# Tuning a minibinder against Burkholderia CdiI

A methionine sits on a loop of CdiI, an immunity protein from Burkholderia, offering a flexible, greasy side chain to anything that docks there. The site around it includes a helical stretch rich in acidic residues and strands bearing a valine, a phenylalanine and an arginine.

Target sequence: MAGSIVISKEVRVPVSTSQFDYLVSRIGDQFHSSDMWIKDEVYLPMEEGGMSFISTESLNSSGLSIFLATVMRARAASQAEESFPLYENVWNQLVEKLRQDARLGVSGN

Starting minibinder, 78 residues: QLPPTVDEIGDADVRERYYRFHAGTPADVPFAEVIRRFREEFRDKPEYFQLLVMLFWIEGAAELRAANIARRAARRAA

Co-folded model of the target and the binder:
Amino acid sequence: MAGSIVISKEVRVPVSTSQFDYLVSRIGDQFHSSDMWIKDEVYLPMEEGGMSFISTESLNSSGLSIFLATVMRARAASQAEESFPLYENVWNQLVEKLRQDARLGVSGN
Amino acid sequence: QLPPTVDEIGDADVRERYYRFHAGTPADVPFAEVIRRFREEFRDKPEYFQLLVMLFWIEGAAELRAANIARRAARRAA
């Protein structure tokens, strides 16, 4: 069974095992020390439960905005890697689904 | 394609066992113990394990989720 990045109750990014490991490690490296409460919440299922999912479903709008910014930094930091083209589509899918989330805006949903 | 809600799972036995499991799981149970209990309950249908844990976390267990998140955050802050 592959993994999942859960954005909300109804919106998920299904990923292969390699995509999951790739994304969670790179995103995890980009949290500022002041944002660790967000990482604690999002990564709990994986880190405490050993599951192949992380979830932003319980974040409020401010926390989700910070998570998206963290994802954007991780993608930018990853662009220099030779492997980036293999993951570019899953990066774009993740960013797109986060940007469409109602918690982040009122128009352009 | 998209993971279903619990109600969209076609196997009625799985749905009924999930709801019974959910009703019997107090909010103060650590998430690691929830995982152990799910493995035992669904040992005969392990293909549902990750899906049901995920659905439990995101839609069925808000108080349990909040308690586990708060405990983790407090440990890191200390």

That methionine is the target's Met51, and binder helices 2 and 3 gather around it. Helix 3 also lies against the strands, helix 4 faces the acidic stretch, and the binder's N-terminal loop meets target Arg12. Every structure and every effect described here is computed, not measured. Each trial makes one mutation in the running best, which is initially the starting design.

## Trial 1: F49K

According to the structural model, F49K sharply decreases binding to the target. Phe49, on binder helix 3, rests against target Met51, a good match of aromatic ring and nonpolar side chain. With lysine there, the binder cannot be placed reliably. A charge probably suits this greasy spot poorly, and Phe49 stays.

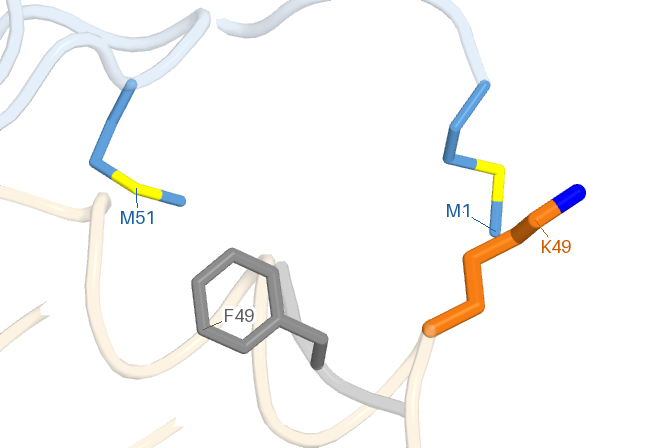
F49K laid onto the earlier design's pose, with the old side chain gray, the new one orange, and target Met1 and Met51 blue. The close-ups each come from a single predicted structure, whose polar contacts are dashed; the discussion ignores those that don't recur across predictions.

## Trial 2: P4K

Here is the prediction for P4K: binding is up. Pro4, in the binder's N-terminal loop, only grazes target Arg12. Lys4 makes a backbone hydrogen bond to that arginine, lies against target Glu10 and hydrogen-bonds to its backbone. Unlike proline, lysine has a backbone NH to donate, so the benefit could come from the main chain, the side chain or both. P4K joins the running best.

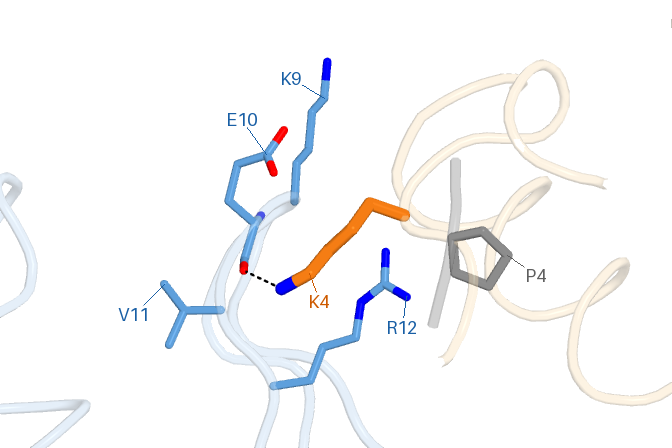
P4K beside target Lys9, Glu10, Val11 and Arg12.

## Trial 3: M54Y

The M54Y variant is expected to lose much of its affinity for the target. Met54, on binder helix 3, nestles among the target's strand residues Val6, Arg12 and Phe53. The tyrosine version yields no trustworthy arrangement of the complex. Methionine can bend to fit a space, which a rigid ring may be unable to do here. The mutation is dropped.

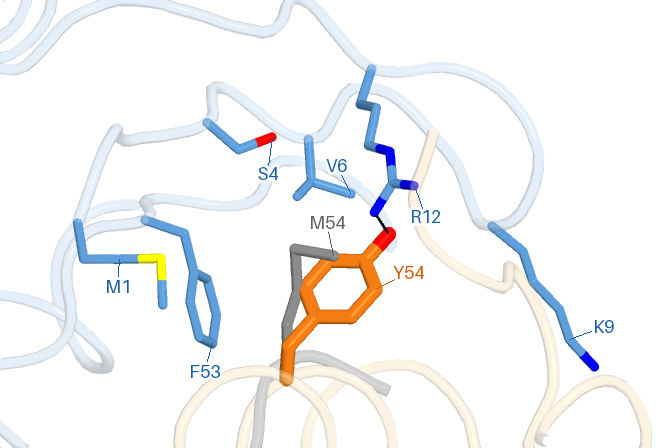
M54Y among target residues including Val6, Arg12 and Phe53.

## Trial 4: M54F

Predicted affinity after M54F stands far below that of the running best. Phe54 still reaches target Val6, Arg12 and Phe53, and binder Ile58 picks up target Lys9. However, binder Pro3 loses its backbone hydrogen bond to Arg12, and binder Gln50 lets go of target Ser52. Since phenylalanine and tyrosine both fare badly, the bulky ring is a likelier culprit than tyrosine's hydroxyl. Met54 stays.

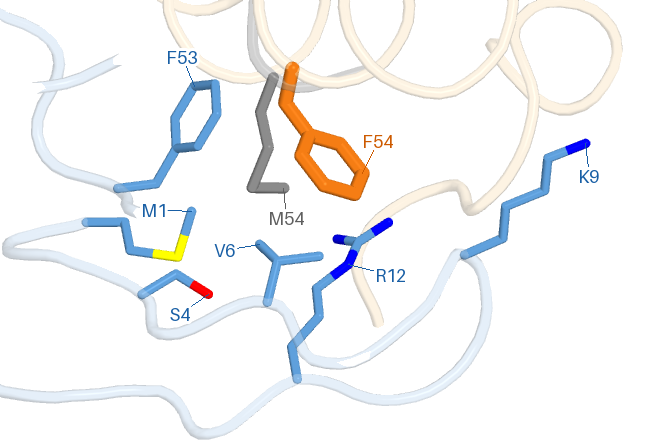
M54F with nearby target residues, including Val6, Lys9, Arg12 and Phe53.

## Trial 5: F49A

Consider F49A. Relative to the running best, the modelled affinity is lowered. Alanine gives up the ring's contact with target Met51 and finds no lasting replacement. Packing also disappears between binder Val53 and target Phe53, and between binder Lys4 and target Glu10. The ring seems to help seat its neighbours as well as cover the methionine, and it is kept.

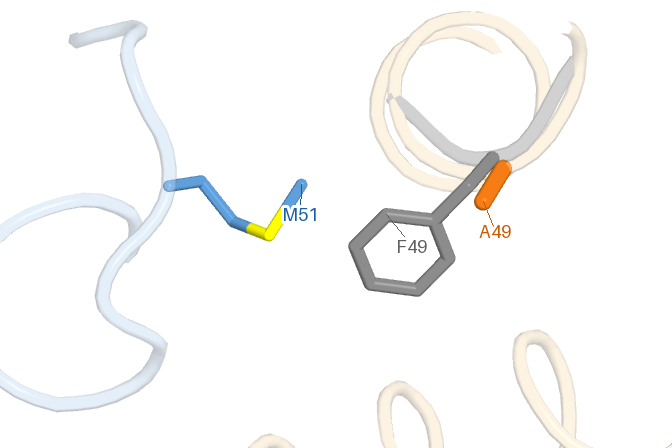
F49A next to target Met51.

## Trial 6: R65Y

In the model, R65Y greatly decreases binding to the target. Arg65, on binder helix 4, forms a salt bridge with target Glu57 and leans on target Ser58. With tyrosine, no dependable binding geometry emerges. A neutral ring cannot replace the charge pair, which may account for the loss. The running best is unchanged.

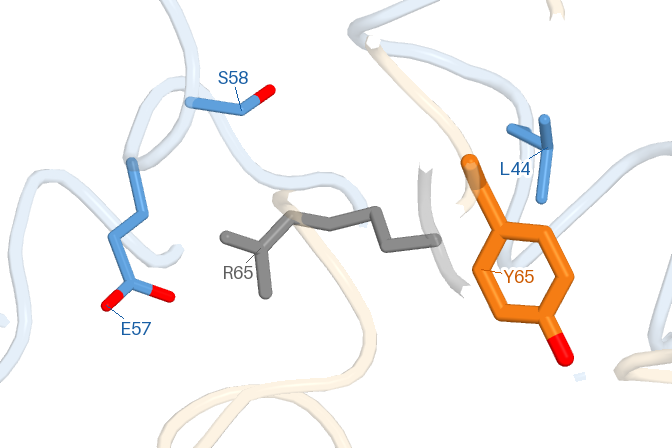
R65Y with target Leu44, Glu57 and Ser58.

## Trial 7: R65P

The call for R65P is that predicted binding is far down. Again the complex is too uncertain for its contacts to be read. Proline has no charge to offer target Glu57, and it tends to disrupt a helix when placed beyond the first turn. Either could matter here, and the mutation is set aside.

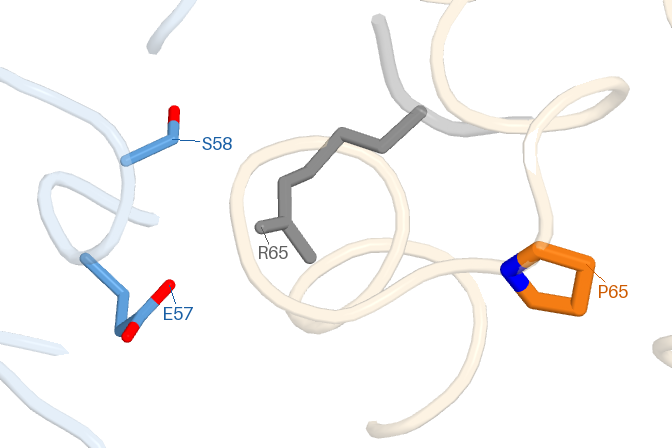
R65P laid onto the earlier design's pose, near target Glu57 and Ser58.

## Trial 8: R75Q

The R75Q variant is predicted to lose affinity for the target. In the running best, Arg75 on helix 4 forms a salt bridge with target Glu48, which glutamine merely brushes. Binder Lys4 also stops packing against target Glu10, and binder Gln50 loses its hydrogen bond to the backbone of target Ser52. Polarity alone appears a poor substitute for charge, so Arg75 remains.

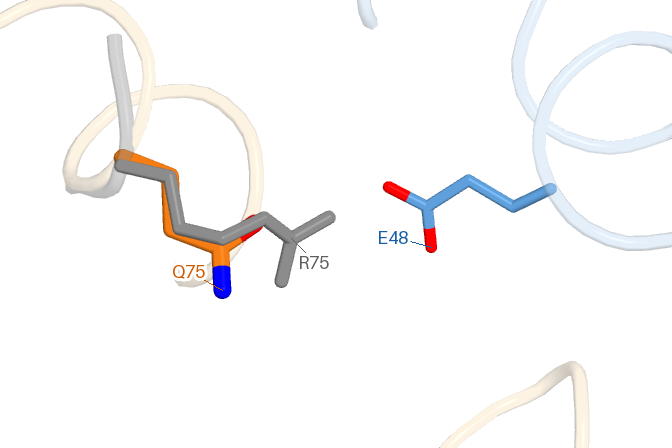
R75Q opposite target Glu48.

## Trial 9: R76I

Computed affinity after R76I falls far below that of the running best. Arg76, near the end of binder helix 4, touches target Met36 and makes a salt bridge with target Asp40. Isoleucine still touches Asp40, but neither pairs with its charge nor reaches Met36. A new contact between binder Ile58 and target Lys9 apparently cannot compensate. Arg76 is retained.

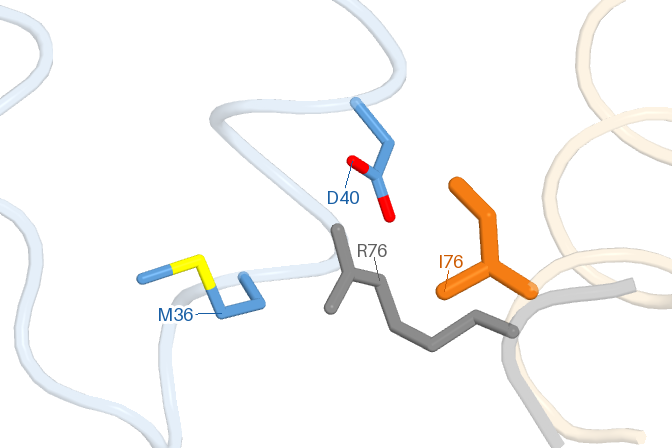
R76I beside target Met36 and Asp40.

## Trial 10: R65N

Take R65N. Against the running best, expected affinity is greatly lowered. Asparagine holds on to neither Glu57 nor Ser58 of the target. Elsewhere, binder Ile58 gains target Lys9, while binder Lys4 loses its packing with target Glu10. An aromatic residue, a proline and a small polar residue have now all done badly here, pointing to arginine's charge and reach as the missing features. Arg65 stays.

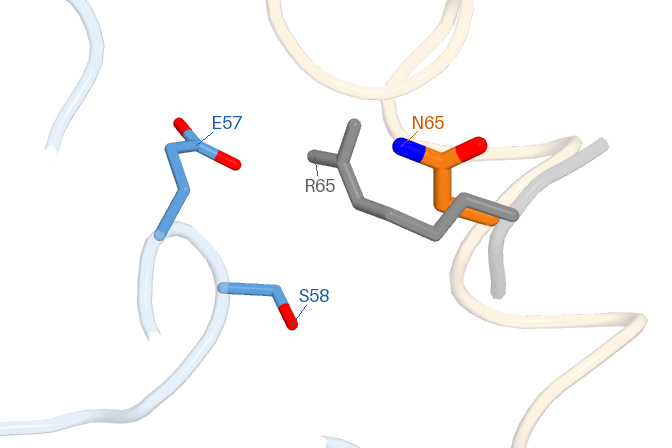
R65N near target Glu57 and Ser58.

## Trial 11: I69Y

According to the prediction, I69Y strongly decreases binding to the target. Ile69, on binder helix 4, sits against target Glu41. Tyrosine keeps that contact, adds target Leu44 and hydrogen-bonds to target Ser58, while binder Arg76 gains target Trp37. Yet binder Arg65 loses Ser58, and binder Lys4 no longer packs against target Glu10. The ring may crowd helix 4 out of its preferred position, so added contacts need not mean a better fit. Ile69 is kept.

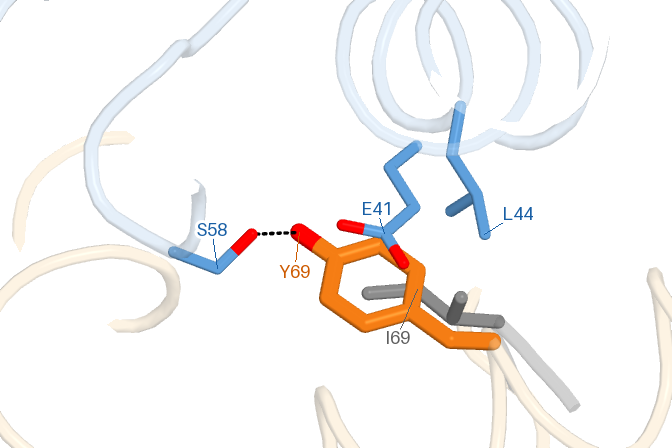
I69Y with target Glu41, Leu44 and Ser58.

## Trial 12: F31S

Here is the forecast for F31S: binding is down, by a long way. Phe31, on binder helix 2, covers target Leu44, Pro45 and Gly49, a nonpolar patch amid the acidic residues. The serine variant has no convincing docked position. Its small, polar side chain presumably leaves that patch bare, and the mutation is discarded.

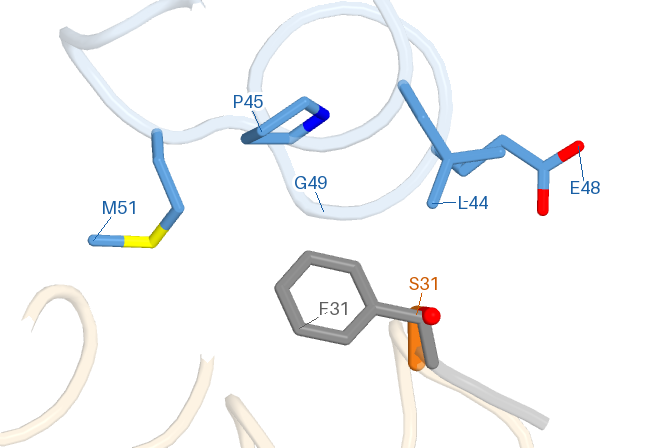
F31S facing target Leu44, Pro45, Glu48, Gly49 and Met51.

## Trial 13: I35V

The I35V variant is predicted to gain a great deal of affinity for the target. Valine is one carbon smaller than isoleucine and, from binder helix 2, touches the same target residues, Gly49 and Met51. Nearby binder Phe31 now reaches Met51 too, although binder Lys4 loses its packing with target Glu10. The trim plausibly lets helix 2 settle more snugly around the methionine. The running best now carries P4K and I35V.

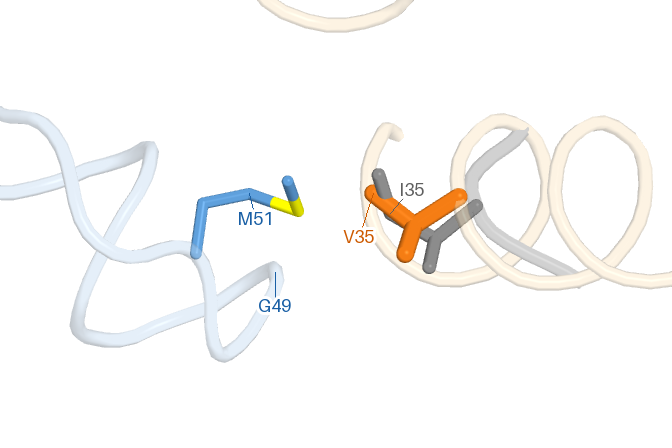
I35V against target Gly49 and Met51.

## Trial 14: A62P

Modelled affinity after A62P stands above that of the running best. Neither alanine nor proline at this binder position makes a lasting contact with the target, so contacts do not explain the result. The residue lies around the start of helix 4, where proline is often tolerated and might stiffen the backbone helpfully. A62P is carried forward with P4K and I35V.

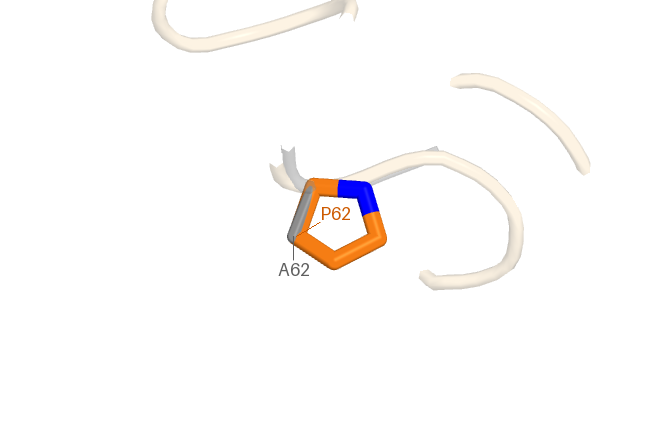
A62P, with no target residue close enough to be drawn.

## Trial 15: I58W

Consider I58W. Relative to the running best, predicted affinity is steeply lowered. Ile58, on binder helix 3, touches target Val6. Tryptophan extends to target Arg12 and Glu57 as well, and binder Glu59 gains a salt bridge with target Lys9. In exchange, binder Lys4 loses its backbone hydrogen bond to Arg12, binder Met54 leaves Val6, and binder Arg65 loses its salt bridge with Glu57. The large ring seems to displace established partners, and Ile58 stays.

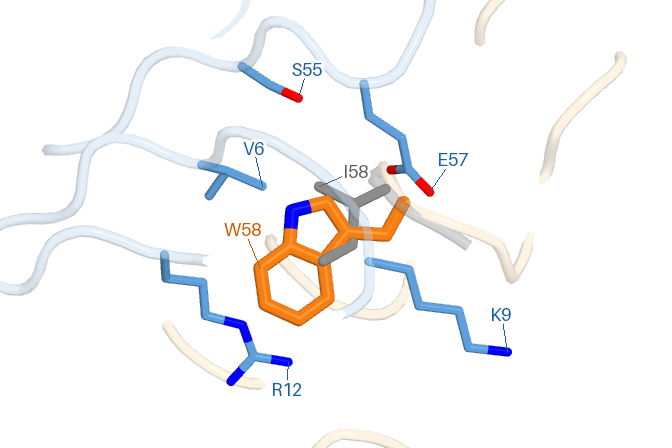
I58W amid target Val6, Lys9, Arg12, Ser55 and Glu57.

## Trial 16: K4A

According to the model, K4A leaves binding to the target essentially unaffected. Alanine gives up lysine's hydrogen bond to the backbone of target Glu10 and its packing against target Arg12, but keeps the backbone hydrogen bond to Arg12. This suggests that P4K helped mainly by freeing the binder's backbone from proline. With nothing gained, the running best keeps Lys4.

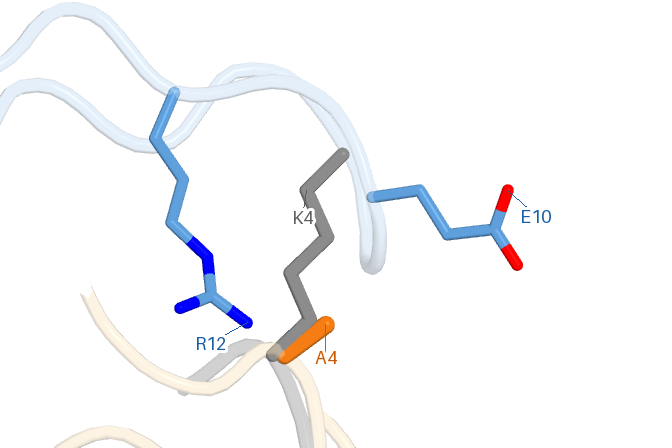
K4A alongside target Glu10 and Arg12.

## Trial 17: L51V

Here is the computed call for L51V: binding is about flat. Leu51, on binder helix 3, only skims target Met1, and valine does likewise. The position appears too peripheral for this modest change to matter, and Leu51 remains.

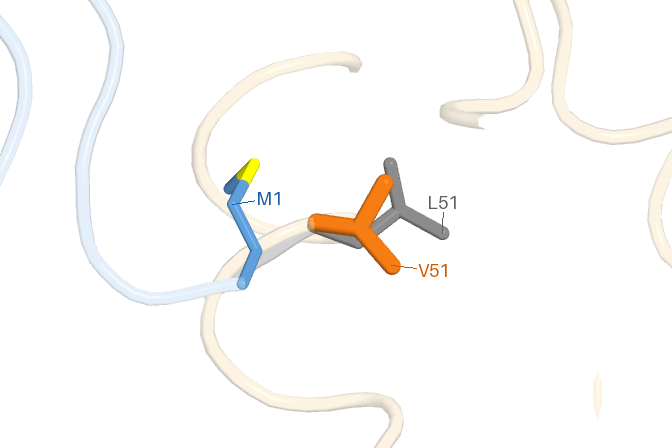
L51V near target Met1.

## The best design overall

The best of the series carries P4K, I35V and A62P. It is predicted to bind far better than the starting design, and its interface is modelled with confidence.

Final sequence: QLPKTVDEIGDADVRERYYRFHAGTPADVPFAEVVRRFREEFRDKPEYFQLLVMLFWIEGAPELRAANIARRAARRAA

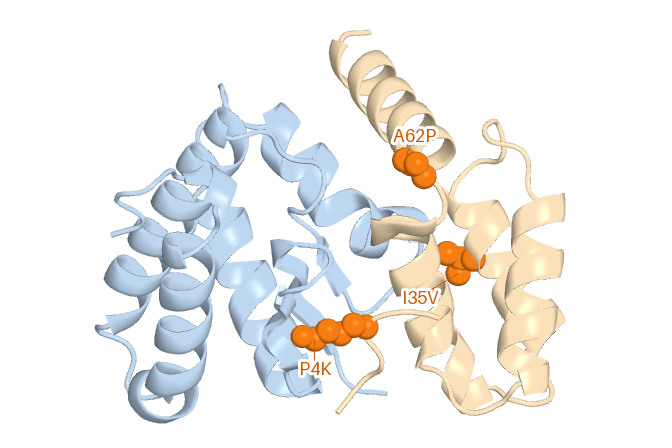
The whole final complex, with the target pale blue, the binder pale orange, and the side chains changed by P4K, I35V and A62P as orange spheres.

## What CdiI wants from a binder

The predictions favor a closely fitted nonpolar core over target Met51, Gly49, Leu44, Pro45, Phe53 and Val6. On the binder, that means aromatic rings at Phe31 and Phe49, valine in preference to isoleucine at 35, a flexible Met54 and a compact Ile58. Binder Gln50, Val53 and Trp57 also line this surface, though they go untested here.

Along binder helix 4, they favor long, positive side chains: Arg65 for target Glu57, Arg75 for target Glu48 and Arg76 for target Asp40. The untested binder Arg72 pairs with target Glu47 and Glu48. Proline is preferred to alanine at binder position 62, while position 4 seems chiefly to need a backbone able to hydrogen-bond to target Arg12, with lysine and alanine serving about equally.

The predictions argue against removing the charges on helix 4, swapping the core phenylalanines for small or charged residues, and putting bulky aromatics at binder positions 54, 58 or 69, even when the larger side chain touches more of the target.